# Tuning a nanobody against an ImmA/IrrE family peptidase

The target is an ImmA/IrrE family metallo-endopeptidase from Actinomycetes. Its binding site is mostly helical, mixing leucines with acidic and basic side chains.

Target sequence: MAAKIVDGVIFICASLTQAARRSALGHELEHIDRGSEHDIPDSWFRRKEEQAVDIIAARKLIELDDLVEALTWTRGLPDRECAWELWTDVHTLTVRIAHLTPDERRYLSNELERRQL

Starting nanobody: QVQLQESGGGLVQPGGSLRLSCAASGFFVYARLMSWVRQAPGEGREWVSGIRRNDGGTDYADSVKGRFTIARDNVKNTLYLLMDSLKSDDTAVYYCAKGRFGTRTLSLDYFRSWGQGTQVTVSS

A model of the two together, with the target as the first chain:
């Protein structure tokens, strides 16, 4: 378990890397913002809430222009080095890219083409 | 959508104190370089104070060092500026500003989003 919320306090596993701690903190802060810091008994609703939190936290952690800059550094590869440049983990980066809006995808594609990638 | 909303300004006598707040949405304040910037009547914008992402290291313009304190509350996603020993020269509209993810410079050109501002007036 990377992080949890107990009585309004966020606990983050001490063994996590700095990037993983940043990602875990954002995920838990989003739970607080959404009012979902408590366990959800039903597995289907719990999974849906976790997915929503993942998507929203990834958008808050990785802004589009920052993604463009990080991908420029890695020559278009959304790999571990790209996540490192964004100071986040690979999961958060994967979620961010998987949930780009059509406008965001168009913008990203145009910026990478302009930079010859 | 990134939004920043400043509050807490007002009229205060010289030597007085104020606490400004900046409520943020659409991003995490801890994950960005955040700054307070002010603009006095008829003047350009002046950087006042900044707080670095993650570790929360702070920096201040020479004109406010020792009098102002920048802080943040990650749960409330809110940036603060605690202003003590206010002078007439501190009269300005104060803006909350969000920087890009880099760590390099406090130049105003590196801040991408701004609030509407809150007026601080210091007069006897």

Every structure and every effect on binding here was computed, not measured. Each step modified the best design so far, and only improvements were carried forward. Residues are numbered sequentially along each chain.

## Step 1: F28V/Y30E

Here's what F28V/Y30E did to this binder: it sharply lowered predicted affinity. In the binder's CDR1 loop, Phe28 had rested against target Gly26, Leu29, Ala57, Lys60 and Leu61, while Tyr30 hydrogen-bonded to the target backbone at Arg22 and Gly26. The variant had no reliable pose, plausibly because small valine and charged glutamate suited this largely nonpolar patch poorly.

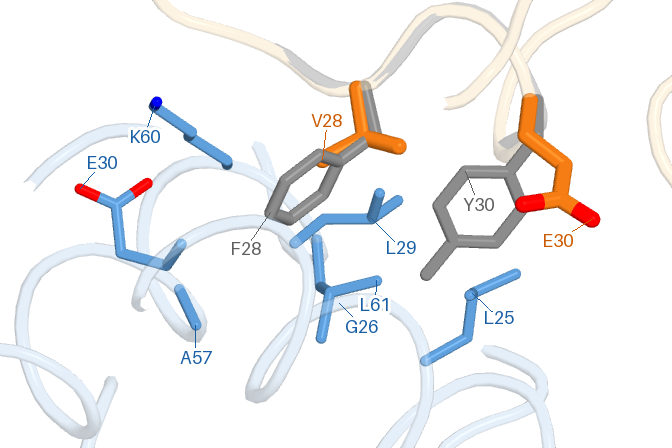
F28V/Y30E overlaid on the earlier pose, with old side chains gray, new ones orange, and target residues including Leu29 and Leu61 blue. Only one of the repeated predictions is pictured each time, with dashes for its possible hydrogen bonds; the description keeps to bonds found in a majority of the models.

## Step 2: Y30E/R100K

Y30E/R100K was expected to weaken the complex greatly. Binder Tyr30 had lain against target Leu25 and Leu29, whereas Arg100 in CDR3 only grazed target Asp66. No convincing pose emerged. Since lysine preserved the positive charge, the tyrosine substitution was the likelier cause.

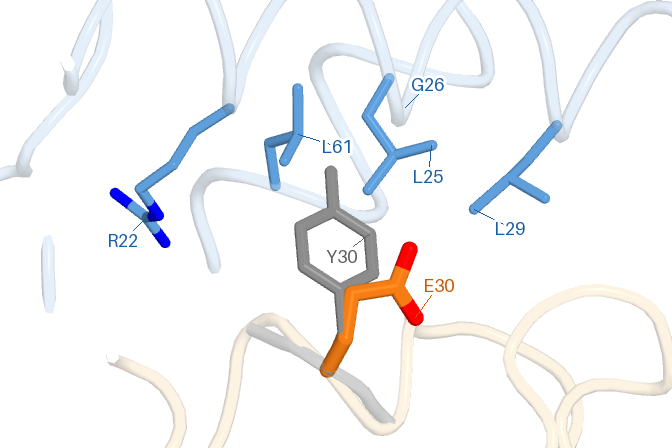
Y30E overlaid on the earlier pose, near target Arg22, Leu25 and Leu29.

## Step 3: Y30T/R32A

For predicted binding, Y30T/R32A was very harmful, leaving the nanobody's placement uncertain. Threonine probably could not reach the backbone that binder Tyr30 had bonded to, and alanine could not replace Arg32's salt bridges with target Glu63 and Asp66.

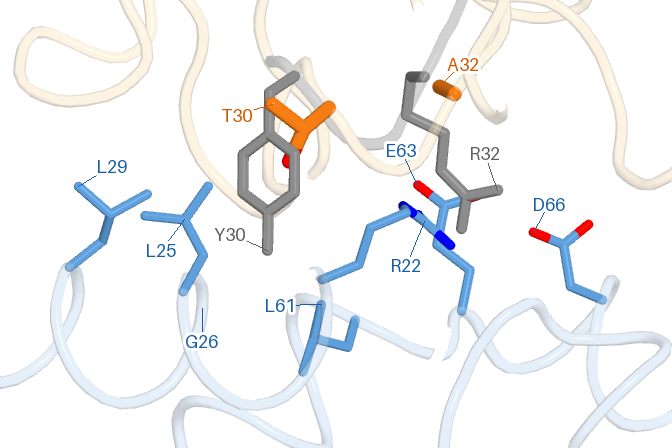
Y30T/R32A beside target Arg22, Gly26, Glu63 and Asp66.

## Step 4: F27Y/F101H

F27Y/F101H cut modelled affinity steeply. Binder Phe27 had brushed target Lys60 and Glu63, and Phe101 had leaned on target Asp66 and Glu69. Both rings became more polar, but without a dependable pose the cause stayed unclear.

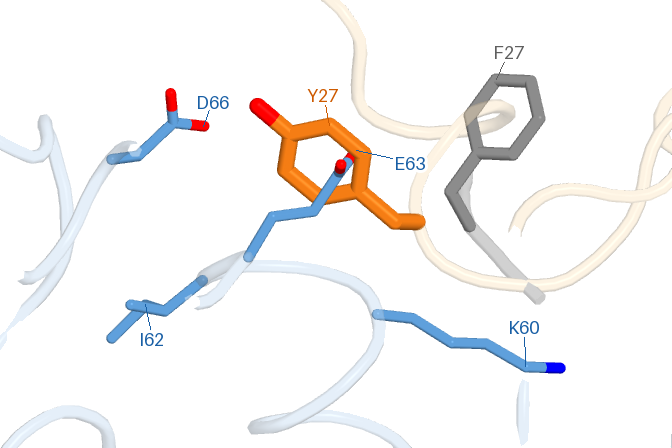
F27Y overlaid on the earlier pose, near target Lys60 and Glu63.

## Step 5: F28W/N54F

F28W/N54F was predicted to give a much weaker complex, with no settled geometry. Tryptophan may have overfilled the space around binder Phe28. In CDR2, Asn54 had touched target Trp87 and hydrogen-bonded to target Arg22, a bond that phenylalanine's side chain cannot make.

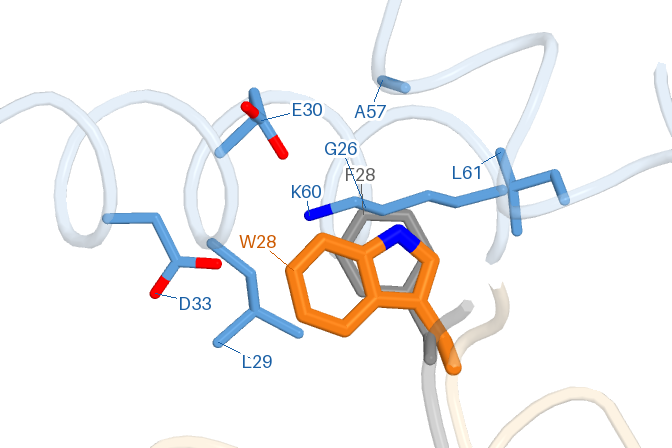
F28W among target Leu29, Ala57, Lys60 and Leu61.

## Step 6: G26E/F101G

For computed binding, G26E/F101G was severely damaging, so the starting design remained the best so far. Binder Gly26 had only skimmed target Lys60. Removing the binder's Phe101 ring from target Asp66 and Glu69 may have cost packing and loosened CDR3, though no trustworthy pose confirmed this.

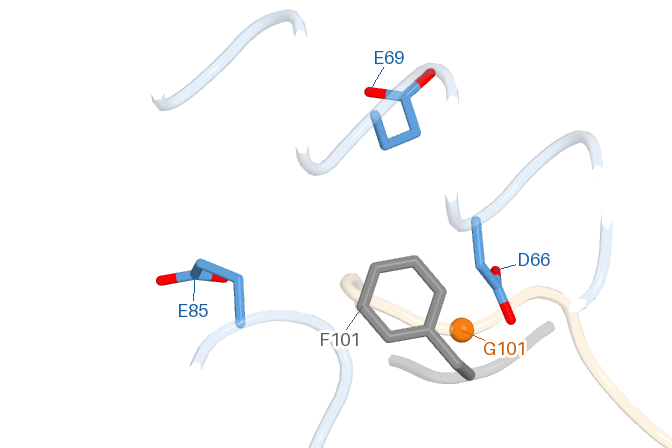
F101G beside target Asp66, Glu69 and Glu85.

## Step 7: F101I/G102F

Here's what F101I/G102F did: it raised predicted affinity, and both substitutions were kept. Binder Ile101 traded the old contact with target Glu69 for Leu86, stayed against Asp66 and added a backbone hydrogen bond to it. Where Gly102 had made no steady contact, Phe102 covered target Asp66, Glu69, Ala70, Glu85 and Leu86. Binder Arg32 also gained a hydrogen bond to the target's Leu61 backbone. Burying more surface probably helped.

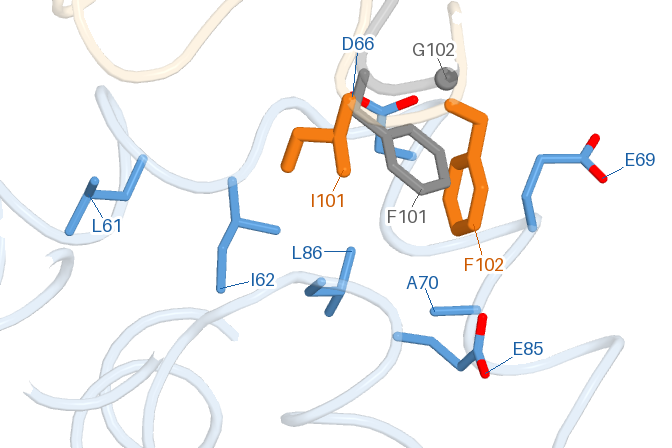
F101I/G102F against target Asp66, Glu69, Ala70 and Leu86.

## Step 8: G26Y/I101K

G26Y/I101K was expected to weaken the complex drastically, and its pose was unresolved. Tyrosine added bulk where binder Gly26 had just reached target Lys60. Lysine might have paired with target Asp66, but perhaps replaced isoleucine poorly against nonpolar Leu86.

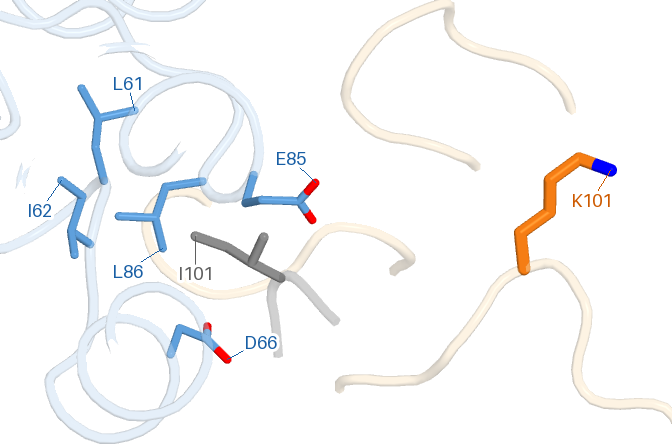
I101K overlaid on the earlier pose, near target Asp66 and Leu86.

## Step 9: F28W/R104T

For modelled binding, F28W/R104T was very costly, yielding no credible pose. Binder Arg104 had lacked a steady target partner, so suspicion fell on tryptophan crowding the space Phe28 had occupied by target Leu29, Ala57 and Leu61.

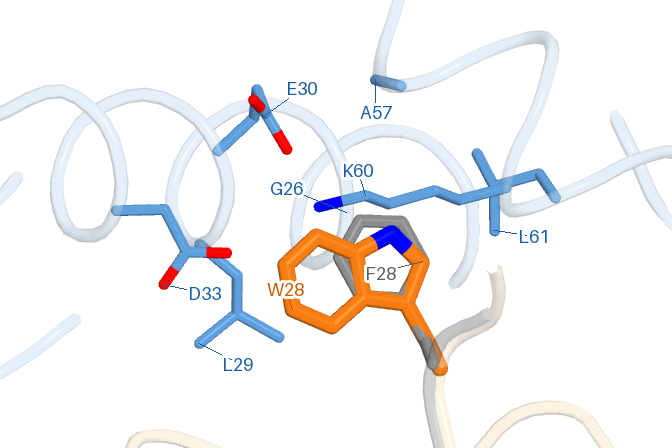
F28W beside target Gly26, Leu29, Ala57 and Leu61.

## Step 10: Y30I/R100L

Y30I/R100L lowered predicted affinity dramatically, and the binder could not be placed reliably. Both new side chains were purely hydrophobic, unable to reproduce Tyr30's hydrogen bonds to the target backbone or the salt bridge Arg100 by then made with target Asp66.

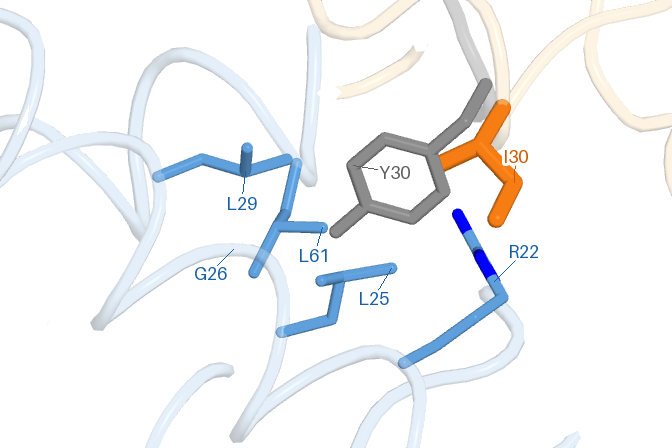
Y30I near target Arg22, Leu25 and Leu29.

## Step 11: Y30L/A31S

Y30L/A31S was expected to leave the complex far weaker, with no clear arrangement. Binder Ala31 had scarcely met target Leu61. Leucine could in principle suit target Leu25 and Leu29, so the loss suggested that Tyr30 supplied more than hydrophobicity, although serine may have contributed.

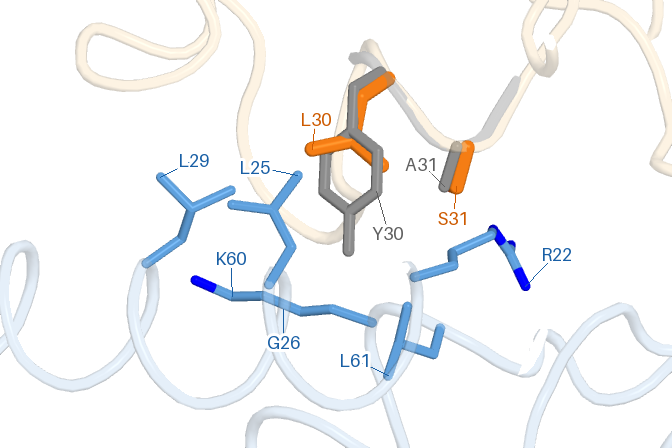
Y30L/A31S beside target Leu25, Leu29 and Leu61.

## Step 12: Y30S/I101H

For predicted binding, Y30S/I101H was harmful, and the step 7 design stayed in place. Binder Ser30 lost tyrosine's hydrogen bonds and merely grazed target Leu25 and Leu29. His101 contacted target Asp66, Leu86 and Trp87, exchanging the hydrogen bond to Asp66 for one to Glu85's backbone. Binder Arg32 lost its bond to target Leu61. The new contacts apparently could not offset the losses.

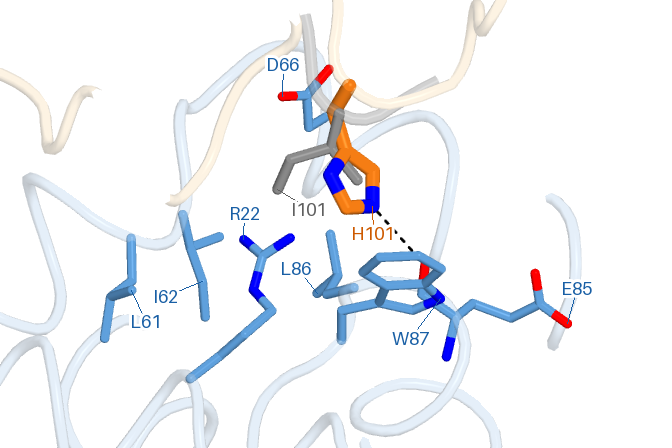
I101H among target Asp66, Glu85, Leu86 and Trp87.

## Step 13: M34V/R100G

Here's what M34V/R100G did: it raised modelled affinity, and the pair was carried forward. Neither residue at binder position 34 steadily touched the target. Gly100 gave up the salt bridge to target Asp66, but binder Arg112 took it over, while Asn54 lost its hydrogen bond to target Arg22. CDR3 may have settled more comfortably, though the contacts alone did not explain the gain.

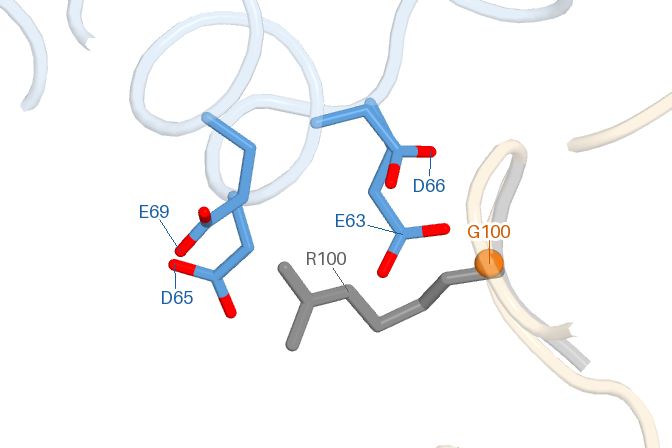
R100G near target Glu63, Asp65 and Asp66.

## Step 14: F27Q/F102N

F27Q/F102N was predicted to weaken the complex severely and was dropped. No reliable pose remained. Binder Phe27 had only brushed target Lys60, so the likelier problem was replacing Phe102's broad ring with small, polar asparagine beside target Ala70 and Leu86.

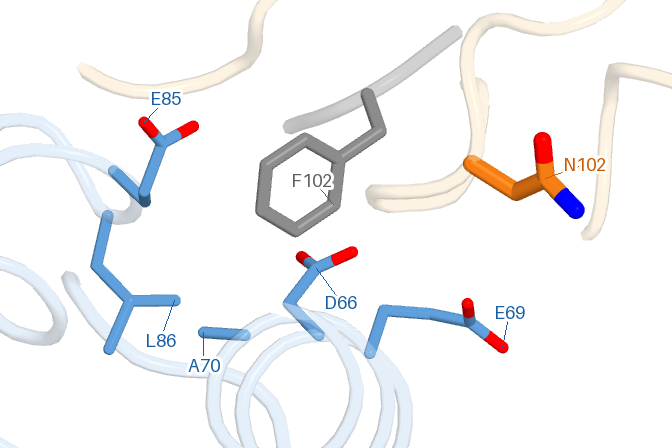
F102N overlaid on the earlier pose, near target Glu69, Ala70 and Leu86.

## Step 15: R53P

For computed binding, R53P was beneficial, and it was retained. Binder Arg53 had made a backbone hydrogen bond to target Arg22 but also held a positive charge close to it. Proline removed both and stayed against target Trp87, which binder Ile101 now reached too. Relief from repulsion plausibly outweighed the lost bonds, including one from binder Arg32 to the target's Lys60 backbone.

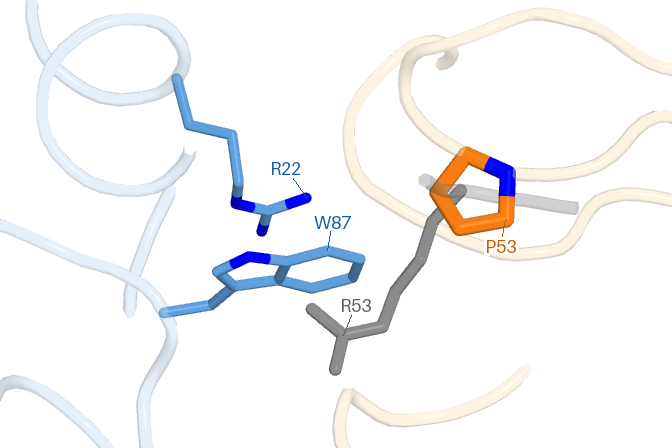
R53P beside target Arg22 and Trp87.

## Step 16: R32Y/L106F

R32Y/L106F raised predicted affinity and was kept. Binder Arg32 had formed a salt bridge with target Asp66 but sat near positive Arg22. Neutral Tyr32 gave up that bridge, kept the hydrogen bond to the target's Leu61 backbone and added one to Lys60's. Binder Asn54 and Ile101 lost contact with target Trp87. Reduced repulsion may again have helped. Binder position 106 made no steady contact before or after, though an indirect contribution remained possible.

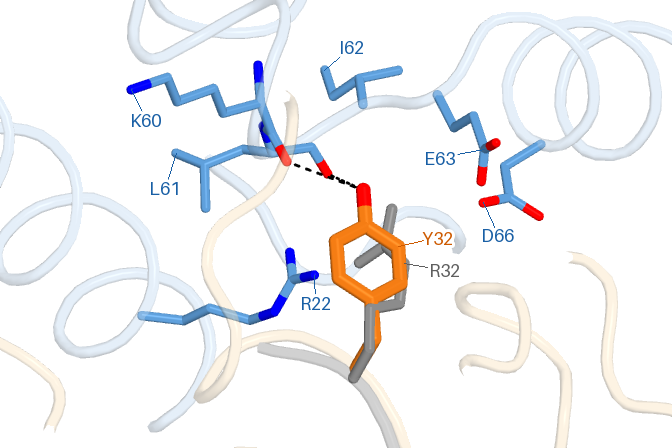
R32Y among target Arg22, Lys60, Leu61 and Asp66.

## The final design

The best design overall carried R32Y/M34V/R53P/R100G/F101I/G102F/L106F. It had a confidently modelled interface and was predicted to bind far better than the start.

Final sequence: QVQLQESGGGLVQPGGSLRLSCAASGFFVYAYLVSWVRQAPGEGREWVSGIRPNDGGTDYADSVKGRFTIARDNVKNTLYLLMDSLKSDDTAVYYCAKGGIFTRTFSLDYFRSWGQGTQVTVSS

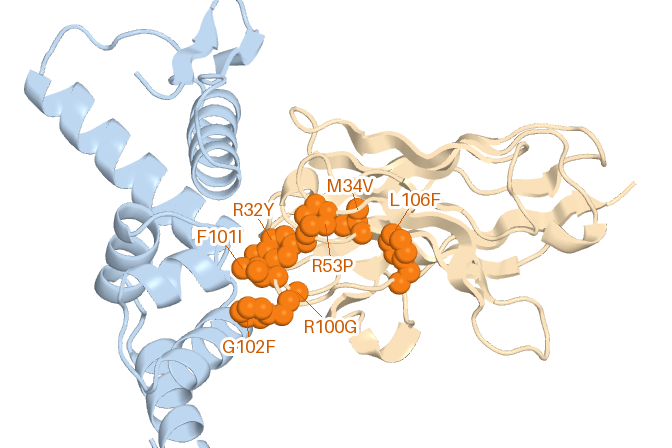
The final complex, with the target pale blue, the binder pale orange and side chains that differ from the start as orange spheres.

## What this target wants

The predictions favored aromatic residues in the binder's CDR1: Phe28 against target Leu29, Ala57 and Leu61, with Tyr30 and Tyr32 hydrogen-bonding to the target backbone. In CDR3, they favored hydrophobic Ile101 and Phe102 over target Asp66 and Leu86.

The preferred charge depended on location. Binder Lys98 paired with target Glu63, and Arg112 with Glu63 and Asp66, whereas designs with neutral residues at binder positions 32 and 53, near target Arg22, fared better.

The predictions argued against replacing binder Tyr30, shrinking or enlarging Phe28, putting glycine or lysine at 101, or making 102 small and polar. Those substitutions all came paired with others, so each individual warning remains an inference.